# Side-chain replacements in a nanobody against ribosomal protein uS10

The target was eukaryotic small ribosomal subunit protein uS10.

Target sequence: MAFKDTGKTPVEPEVAIHRIRITLTSRNVKSLEKVCADLIRGAKEKNLKVKGPVRMPTKTLRITTGKTPCGEGSKTWDRFQMRIHKRLIDLHSPSEIVKQITSISIEPGVEVEVTIADA

Starting nanobody, numbered sequentially along the chain: QVQLQESGGGLVQAGGSLRLSCAASGSTSDIAFMGWYRQAPGKEREFVAGIGLGGFTNYADSVKGRFTISRDNAKNTVYLQMNSLKPEDTAVYYCAVRAITYESPYRLRIGADDYWGQGTQVTVSS

Predicted structure:
């Protein structure tokens, strides 16, 4: 069973347990840790086995702008670095339950990717 | 594309109540999360309350027991009942919605398409 309903009725309305990986990313470590804690709490309230969170290496993004912070007589290209923090949480669950868990407590600036590992 | 319409803000005396509502329209995507955030002058925007699919709720510690969030999935509308208001609740309240983006039937992303309301002022006088 897939996450997305494409407008067709599922051929087999069965509840299947999948290996689910939740990948969380954010510029804000505090927000990221809060969402991880909330997801794990929600999973435990649903009596799901959960593994993680696992810390992944931080990505660094570089952003170049054409704006000058001080105006007259010169132009200076500014560079900014952004660090993107990443965590993984693994669990076994029906896909509908995971959609409910991942929608409980998502902070702004925290992006959540949910992948079904069909194995 | 999601459009948000907020209502219910205003001026109220301490101890009073307000009910905020936020209707989402124009979306063909599943909506994973609906919630309220607030920003007081000179402070960063902070989470107030949120409600997800299936009706699960979460509240900031500062509002637990006083605020109640609810959601009408048929109308894509979220409500925030604010009771026992205090002057420190004074802020601009923003409705926020997170849509589900499907990259495939087996992969989804939440938070790539966040939508925000224009904000509604809540002022609590002492």
């Amino acid at each position: 069973m897939a996450f997305k309903d494409t407008g067709k009725t599922p051929v087999e309305p069965e509840v299947a347990i999948h290996r689910i990986r939740i990948t969380l990313t954010s510029r804000n470590v505090k927000s990221l840790e809060k969402v991880c804690a909330d997801l794990i709490r929600g999973a435990k309230e649903k009596n799901l086995k959960v593994k993680g969170p696992v810390r992944m290496p931080t990505k660094t993004l570089r952003i170049t702008t054409g704006k000058t912070p001080c105006g007259e007589g010169s132009k200076t290209w500014d560079r900014f670095q952004m660090r993107i923090h990443k965590r993984l949480i693994d669990l076994h669950s029906p896909s509908e339950i995971v959609k409910q868990i991942t929608s409980i407590s998502i902070e702004p600036g925290v992006e959540v990717e949910v992948t079904i590992a069909d194995a | 594309q999601v459009q948000l319409q907020e209502s219910g803000g205003g001026l109220v005396q301490a101890g009073g109540s307000l009910r905020l509502s936020c209707a989402a329209s124009g979306s063909t995507s599943d909506i994973a999360f609906m919630g309220w955030y607030r920003q007081a002058p000179g402070k960063e925007r902070e989470f107030v309350a949120g409600i997800g699919l299936g009706g699960f709720t979460n509240y900031a510690d500062s509002v637990k027991g006083r605020f109640t969030i609810s959601r009408d999935n048929a109308k894509n509308t979220v409500y925030l009942q604010m009771n026992s208001l205090k002057p420190e609740d004074t802020a601009v309240y923003y409705c926020a919605v997170r849509a589900i983006t499907y990259e495939s039937p087996y992969r989804l992303r939440i938070g790539a398409d966040d939508y925000w309301g224009q904000g509604t002022q809540v002022t609590v006088s002492s």

All structures and binding outcomes were computational predictions, and none was measured.

## CDR1 and CDR3

The first variant, A32E, replaced a CDR1 alanine whose backbone hydrogen-bonded to target Ser103. The predicted result was a large setback. No reliable binding geometry emerged, possibly because a long, charged side chain could not fit so close to the target helix.

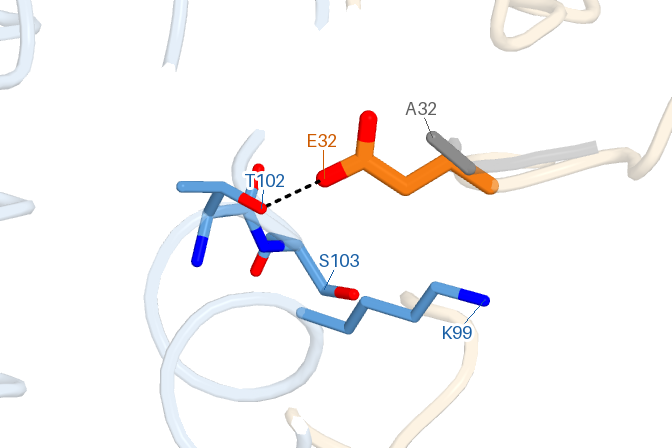
A32E near target Lys99, Thr102 and Ser103, with the old side chain in gray, the new in orange and target residues in blue. Each close-up shows one of several predicted models, with close polar atoms joined by dashes; a bond that most other predictions lack is treated as absent in the text.

Y102P+L108I altered two CDR3 residues. Tyr102 had rested on target Phe3 and Lys4, while Leu108 had contacted target Phe3, Lys99 and Val114 and formed a backbone hydrogen bond with the last. The complex was predicted to be less stable than that of the template, the best design so far. The binder shifted, Pro102 found no lasting contact, and Ile108 kept only the backbone bond. Lost packing at either position could have contributed.

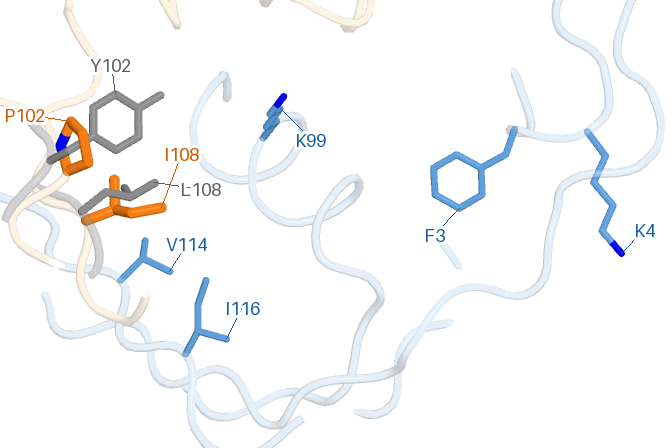
Y102P+L108I with target Phe3, Lys4, Lys99, Val114 and Ile116.

L108I was then made alone, at the leucine lying against target Phe3, Lys99 and Val114. Compared with the template, it showed a loss of predicted affinity. Its placement on the target was uncertain, but isoleucine branches next to the backbone and may have been unable to reproduce leucine's fit.

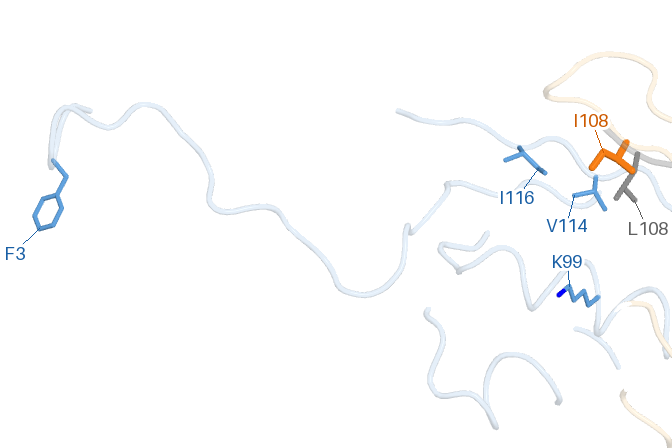
L108I with target Phe3, Lys99, Val114 and Ile116.

L108I+I110V combined that replacement with shortening of binder Ile110, whose backbone paired with target Val112. The predicted outcome was weaker binding. Both positions retained their backbone bonds, but Ile108 lacked leucine's packing. Since L108I had been unfavorable alone, the effect of the valine remained unclear.

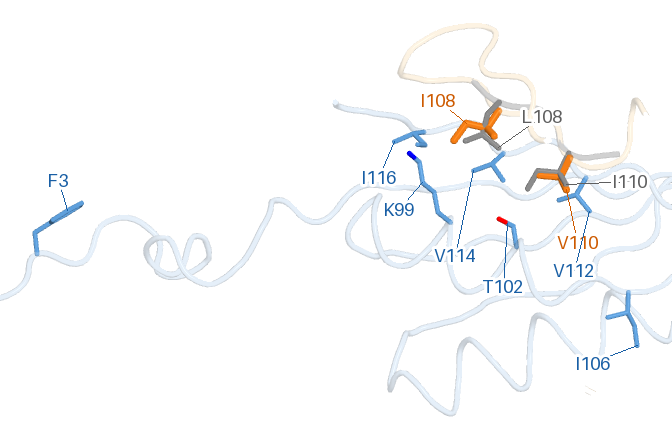
L108I+I110V with target Phe3, Lys99, Thr102, Val112 and Val114.

## CDR2 and the residues around the target helix

N58S shortened a CDR2 asparagine that only grazed target Lys34, Asp38 and Ile104. The variant was predicted to be about as tight a partner as the template, which was retained. Ser58 made no persistent contact, suggesting that the asparagine had contributed little.

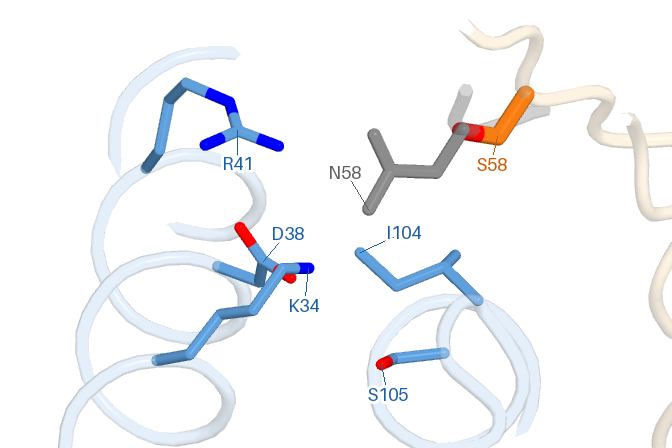
N58S with target Lys34, Asp38 and Ile104.

Y102R removed the CDR3 ring that lay on target Phe3 and Lys4. Computed affinity fell below that of the template. Arg102 sat near the like-charged target Lys99, and binder Leu108 no longer packed against target Val114. Repulsion may have compounded the loss of the ring, which the proline variant had also lacked.

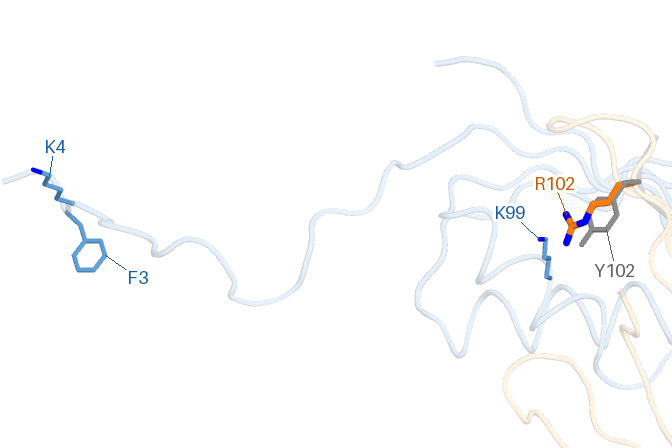
Y102R with target Phe3, Lys4 and Lys99.

F56Y+L108Y changed CDR2 Phe56, which contacted target Lys46, Gln100 and Ile104, together with the CDR3 leucine on target Phe3, Lys99 and Val114. The pair was a predicted improvement and became the template. Tyr56 hydrogen-bonded to target Lys46 and stayed on Ile104, while Tyr108 kept both packing and backbone bonding with target Val114. Binder Ile100 and Arg109 also gained packing on target Lys99 and Glu113, respectively. The added hydrogen bond or the larger side chain at 108 may have helped, but neither replacement was tested alone.

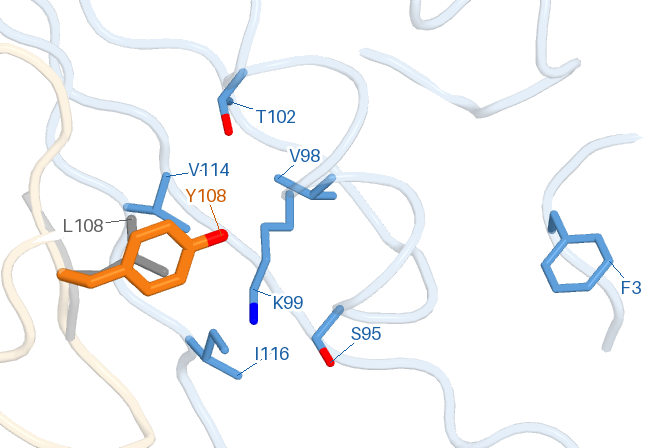
L108Y with target Phe3, Val98, Lys99, Thr102 and Val114.

G52L added a side chain to a CDR2 glycine in marginal contact with target Ser103 and Ile104. The modelled complex was less stable. Leu52 packed against target Gln100, Ser103 and Ile104, but neighboring binder Leu53 lost its packing on target Lys99 and Ser103 and its backbone bond to the serine. The added bulk probably displaced a more useful contact.

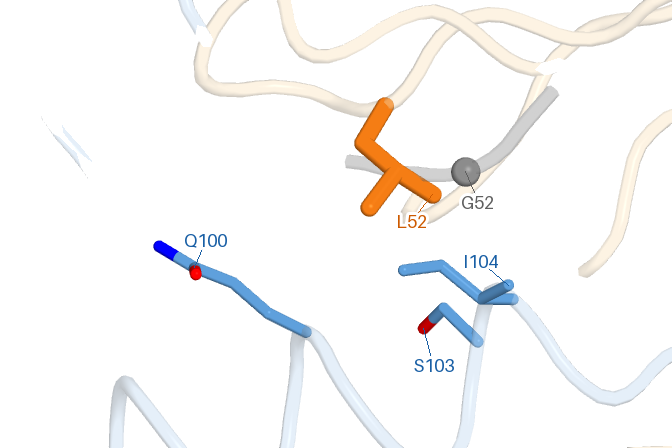
G52L with target Gln100, Ser103 and Ile104.

N58Y enlarged the asparagine that now brushed target Asp38 and Ile104. Relative to the template, predicted affinity declined. Tyr58 hydrogen-bonded to the backbone of target Gln100 and lay against Ile104. However, binder Ile100 and Tyr102 lost their contacts with target Lys99, and binder Ile110 left target Thr102. Because serine had been tolerated, accommodating the large ring seemed to come at the expense of CDR3.

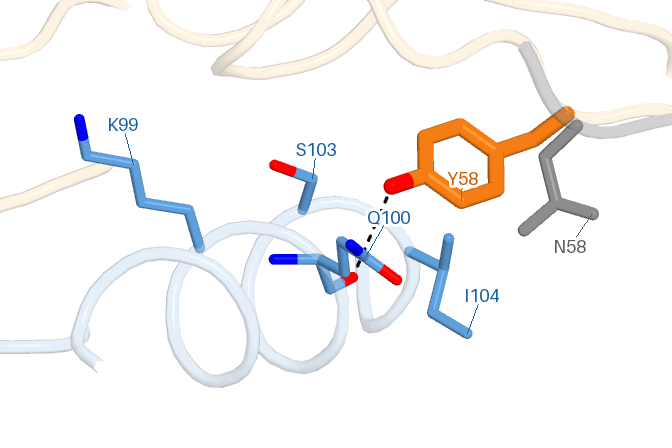
N58Y with target Lys99, Gln100, Ser103 and Ile104, the old binder overlaid on the new pose.

## The target's C-terminal strand and the preceding loop

R107K exchanged a CDR3 arginine that packed against target Glu113 and formed a salt bridge with it. The prediction was essentially unchanged affinity, and the replacement was not carried forward. Lys107 preserved these interactions, so a positive charge on a long side chain appeared sufficient.

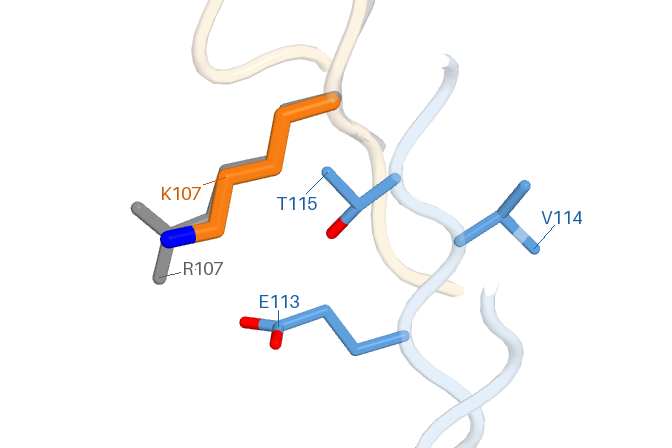
R107K with target Glu113, Val114 and Thr115.

Y56L+Y108I replaced both introduced tyrosines, Tyr56 at target Lys46 and Ile104, and Tyr108 at target Val114. The variant was expected to be a much looser partner. Leu56 stayed on target Ile104 but could not hydrogen-bond to Lys46. Ile108 touched target Lys99 and kept the backbone bond, yet lost packing on Val114. This agreed with the earlier isoleucine variants, although the two replacements could not be separated.

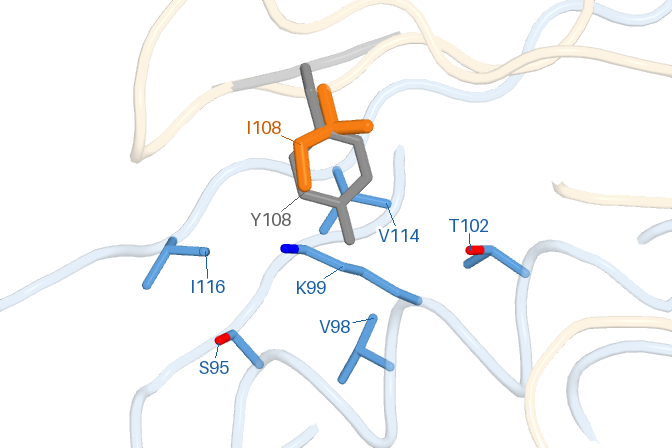
Y108I with target Val98, Lys99, Thr102, Val114 and Ile116.

D114F replaced a CDR3 aspartate that had no consistent target contact. Predicted affinity rose above that of the template, and the variant took its place. Binder Phe114 lay against target Ile106 and Pro108, while binder Tyr37 gave up its packing on that proline. Binder Phe33 and Ala112 gained contacts with target Ile106 and Gly109, respectively. An aromatic ring probably suited this nonpolar loop surface better than a carboxylate.

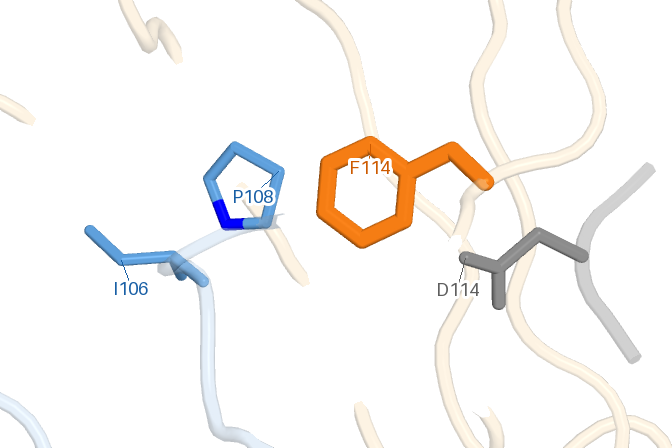
D114F with target Ile106 and Pro108.

Y106W+Y108H changed two CDR3 tyrosines, Tyr106 on target Ile116 and Ala119, and Tyr108 on target Lys99 and Val114. Overall, the change was predicted to be neutral, and it was not adopted. Both new rings kept their backbone bonds and most of the packing, although Trp106 no longer reached target Ala119, and binder Leu53 and Tyr102 lost contact with target Lys99. Other rings thus seemed acceptable, at least in this combination.

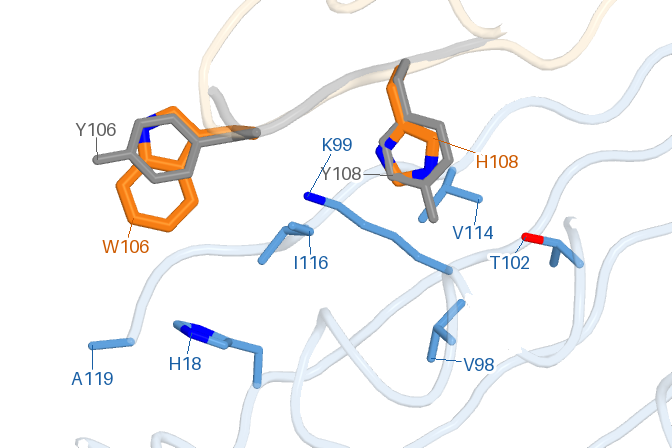
Y106W+Y108H with target Lys99, Val114, Ile116 and Ala119.

Y108Q removed the ring lying against target Lys99 and Val114. The complex was computed to be less stable. Gln108 kept the Lys99 contact and the backbone bond but did not pack on Val114. Binder Leu53 and Tyr102 again lost contact with target Lys99, but this had also happened in the neutral histidine variant. The missing Val114 packing, shared with the isoleucine variants, was therefore the likelier cause.

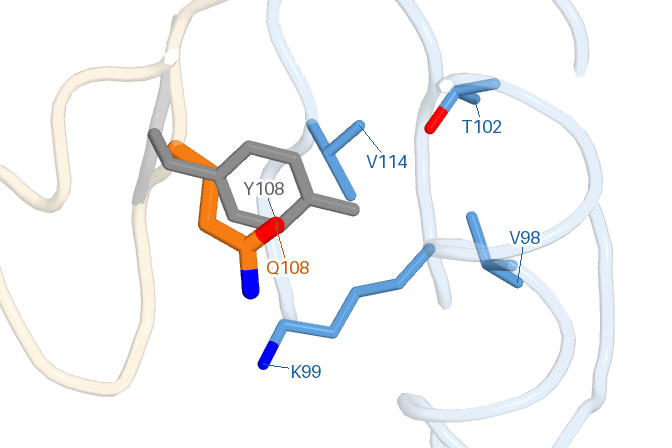
Y108Q with target Val98, Lys99, Thr102 and Val114.

G111L replaced a CDR3 glycine that skimmed target Val110 and Glu111. It showed a gain in predicted affinity and became the template. Leu111 only grazed target Val110, and binder Ala32 lost packing on target Ser103, so the contacts did not explain the gain. Reduced loop flexibility was one untested possibility.

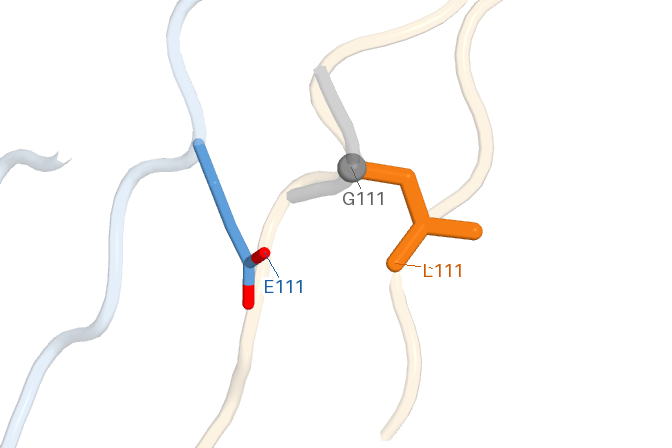
G111L beside target Glu111.

L53I+R109M altered CDR2 Leu53, which contacted target Lys99 and Ser103, and CDR3 Arg109, which formed salt bridges with target Glu111 and Glu113. The predicted outcome was a large loss of affinity. No dependable model of the complex was obtained. Methionine could not pair with the glutamates, and isoleucine may have fitted the helix poorly, but their separate effects were unknown.

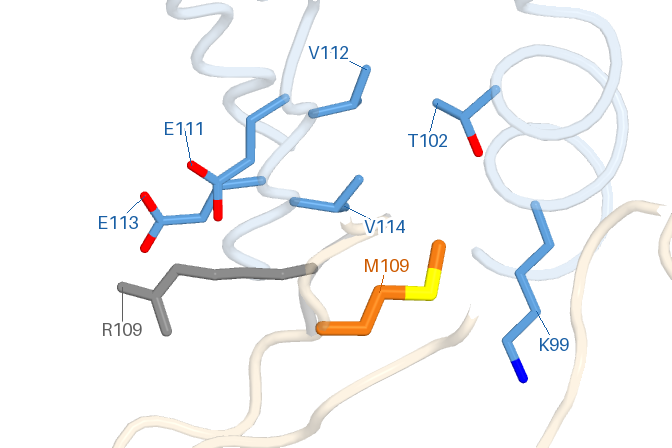
R109M with target Glu111, Val112, Glu113 and Val114.

## The resulting interface

The best design carried F56Y+L108Y+G111L+D114F. It was predicted to bind far better than the starting nanobody, with a confidently modelled interface.

Its sequence was: QVQLQESGGGLVQAGGSLRLSCAASGSTSDIAFMGWYRQAPGKEREFVAGIGLGGYTNYADSVKGRFTISRDNAKNTVYLQMNSLKPEDTAVYYCAVRAITYESPYRYRILADFYWGQGTQVTVSS

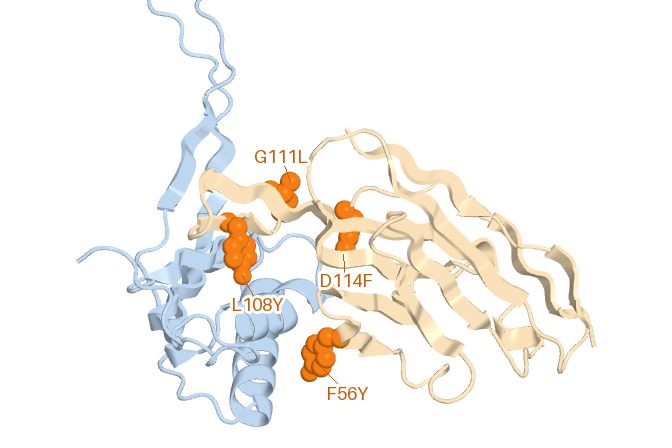
The final complex, with the target in pale blue, the binder in pale orange and side chains differing from the start as orange spheres.

The predictions favored a CDR3 running alongside the target's C-terminal strand, with binder residues 106, 108, 110 and 112 making backbone bonds to target Ile116, Val114, Val112 and Gly109, respectively. Binder position 108 needed a side chain that packed on target Val114, as leucine, tyrosine and histidine did and isoleucine and glutamine did not. Positive residues at binder 107 and 109 complemented target Glu111 and Glu113. Lysine served as well as arginine at 107, whereas the charge at 109 was removed only in a double replacement.

The target loop at Ile106 and Pro108 favored nonpolar cover, supplied by binder Phe114, Phe33 and Phe47, while binder Tyr37 and Arg98 hydrogen-bonded to the loop's backbone. Leucine was preferred to glycine at binder 111 for reasons that remained unclear. Tyr56 was retained from a favorable pair, although it was not among the principal contacts of the final model.

Along the target helix, the predictions favored keeping binder Leu53 against target Lys99 and Ser103, tyrosine at binder 102, and small residues at binder 32, 52 and 58. They argued against glutamate at 32, arginine near target Lys99, and bulky CDR2 replacements that gained local contacts while disturbing established ones.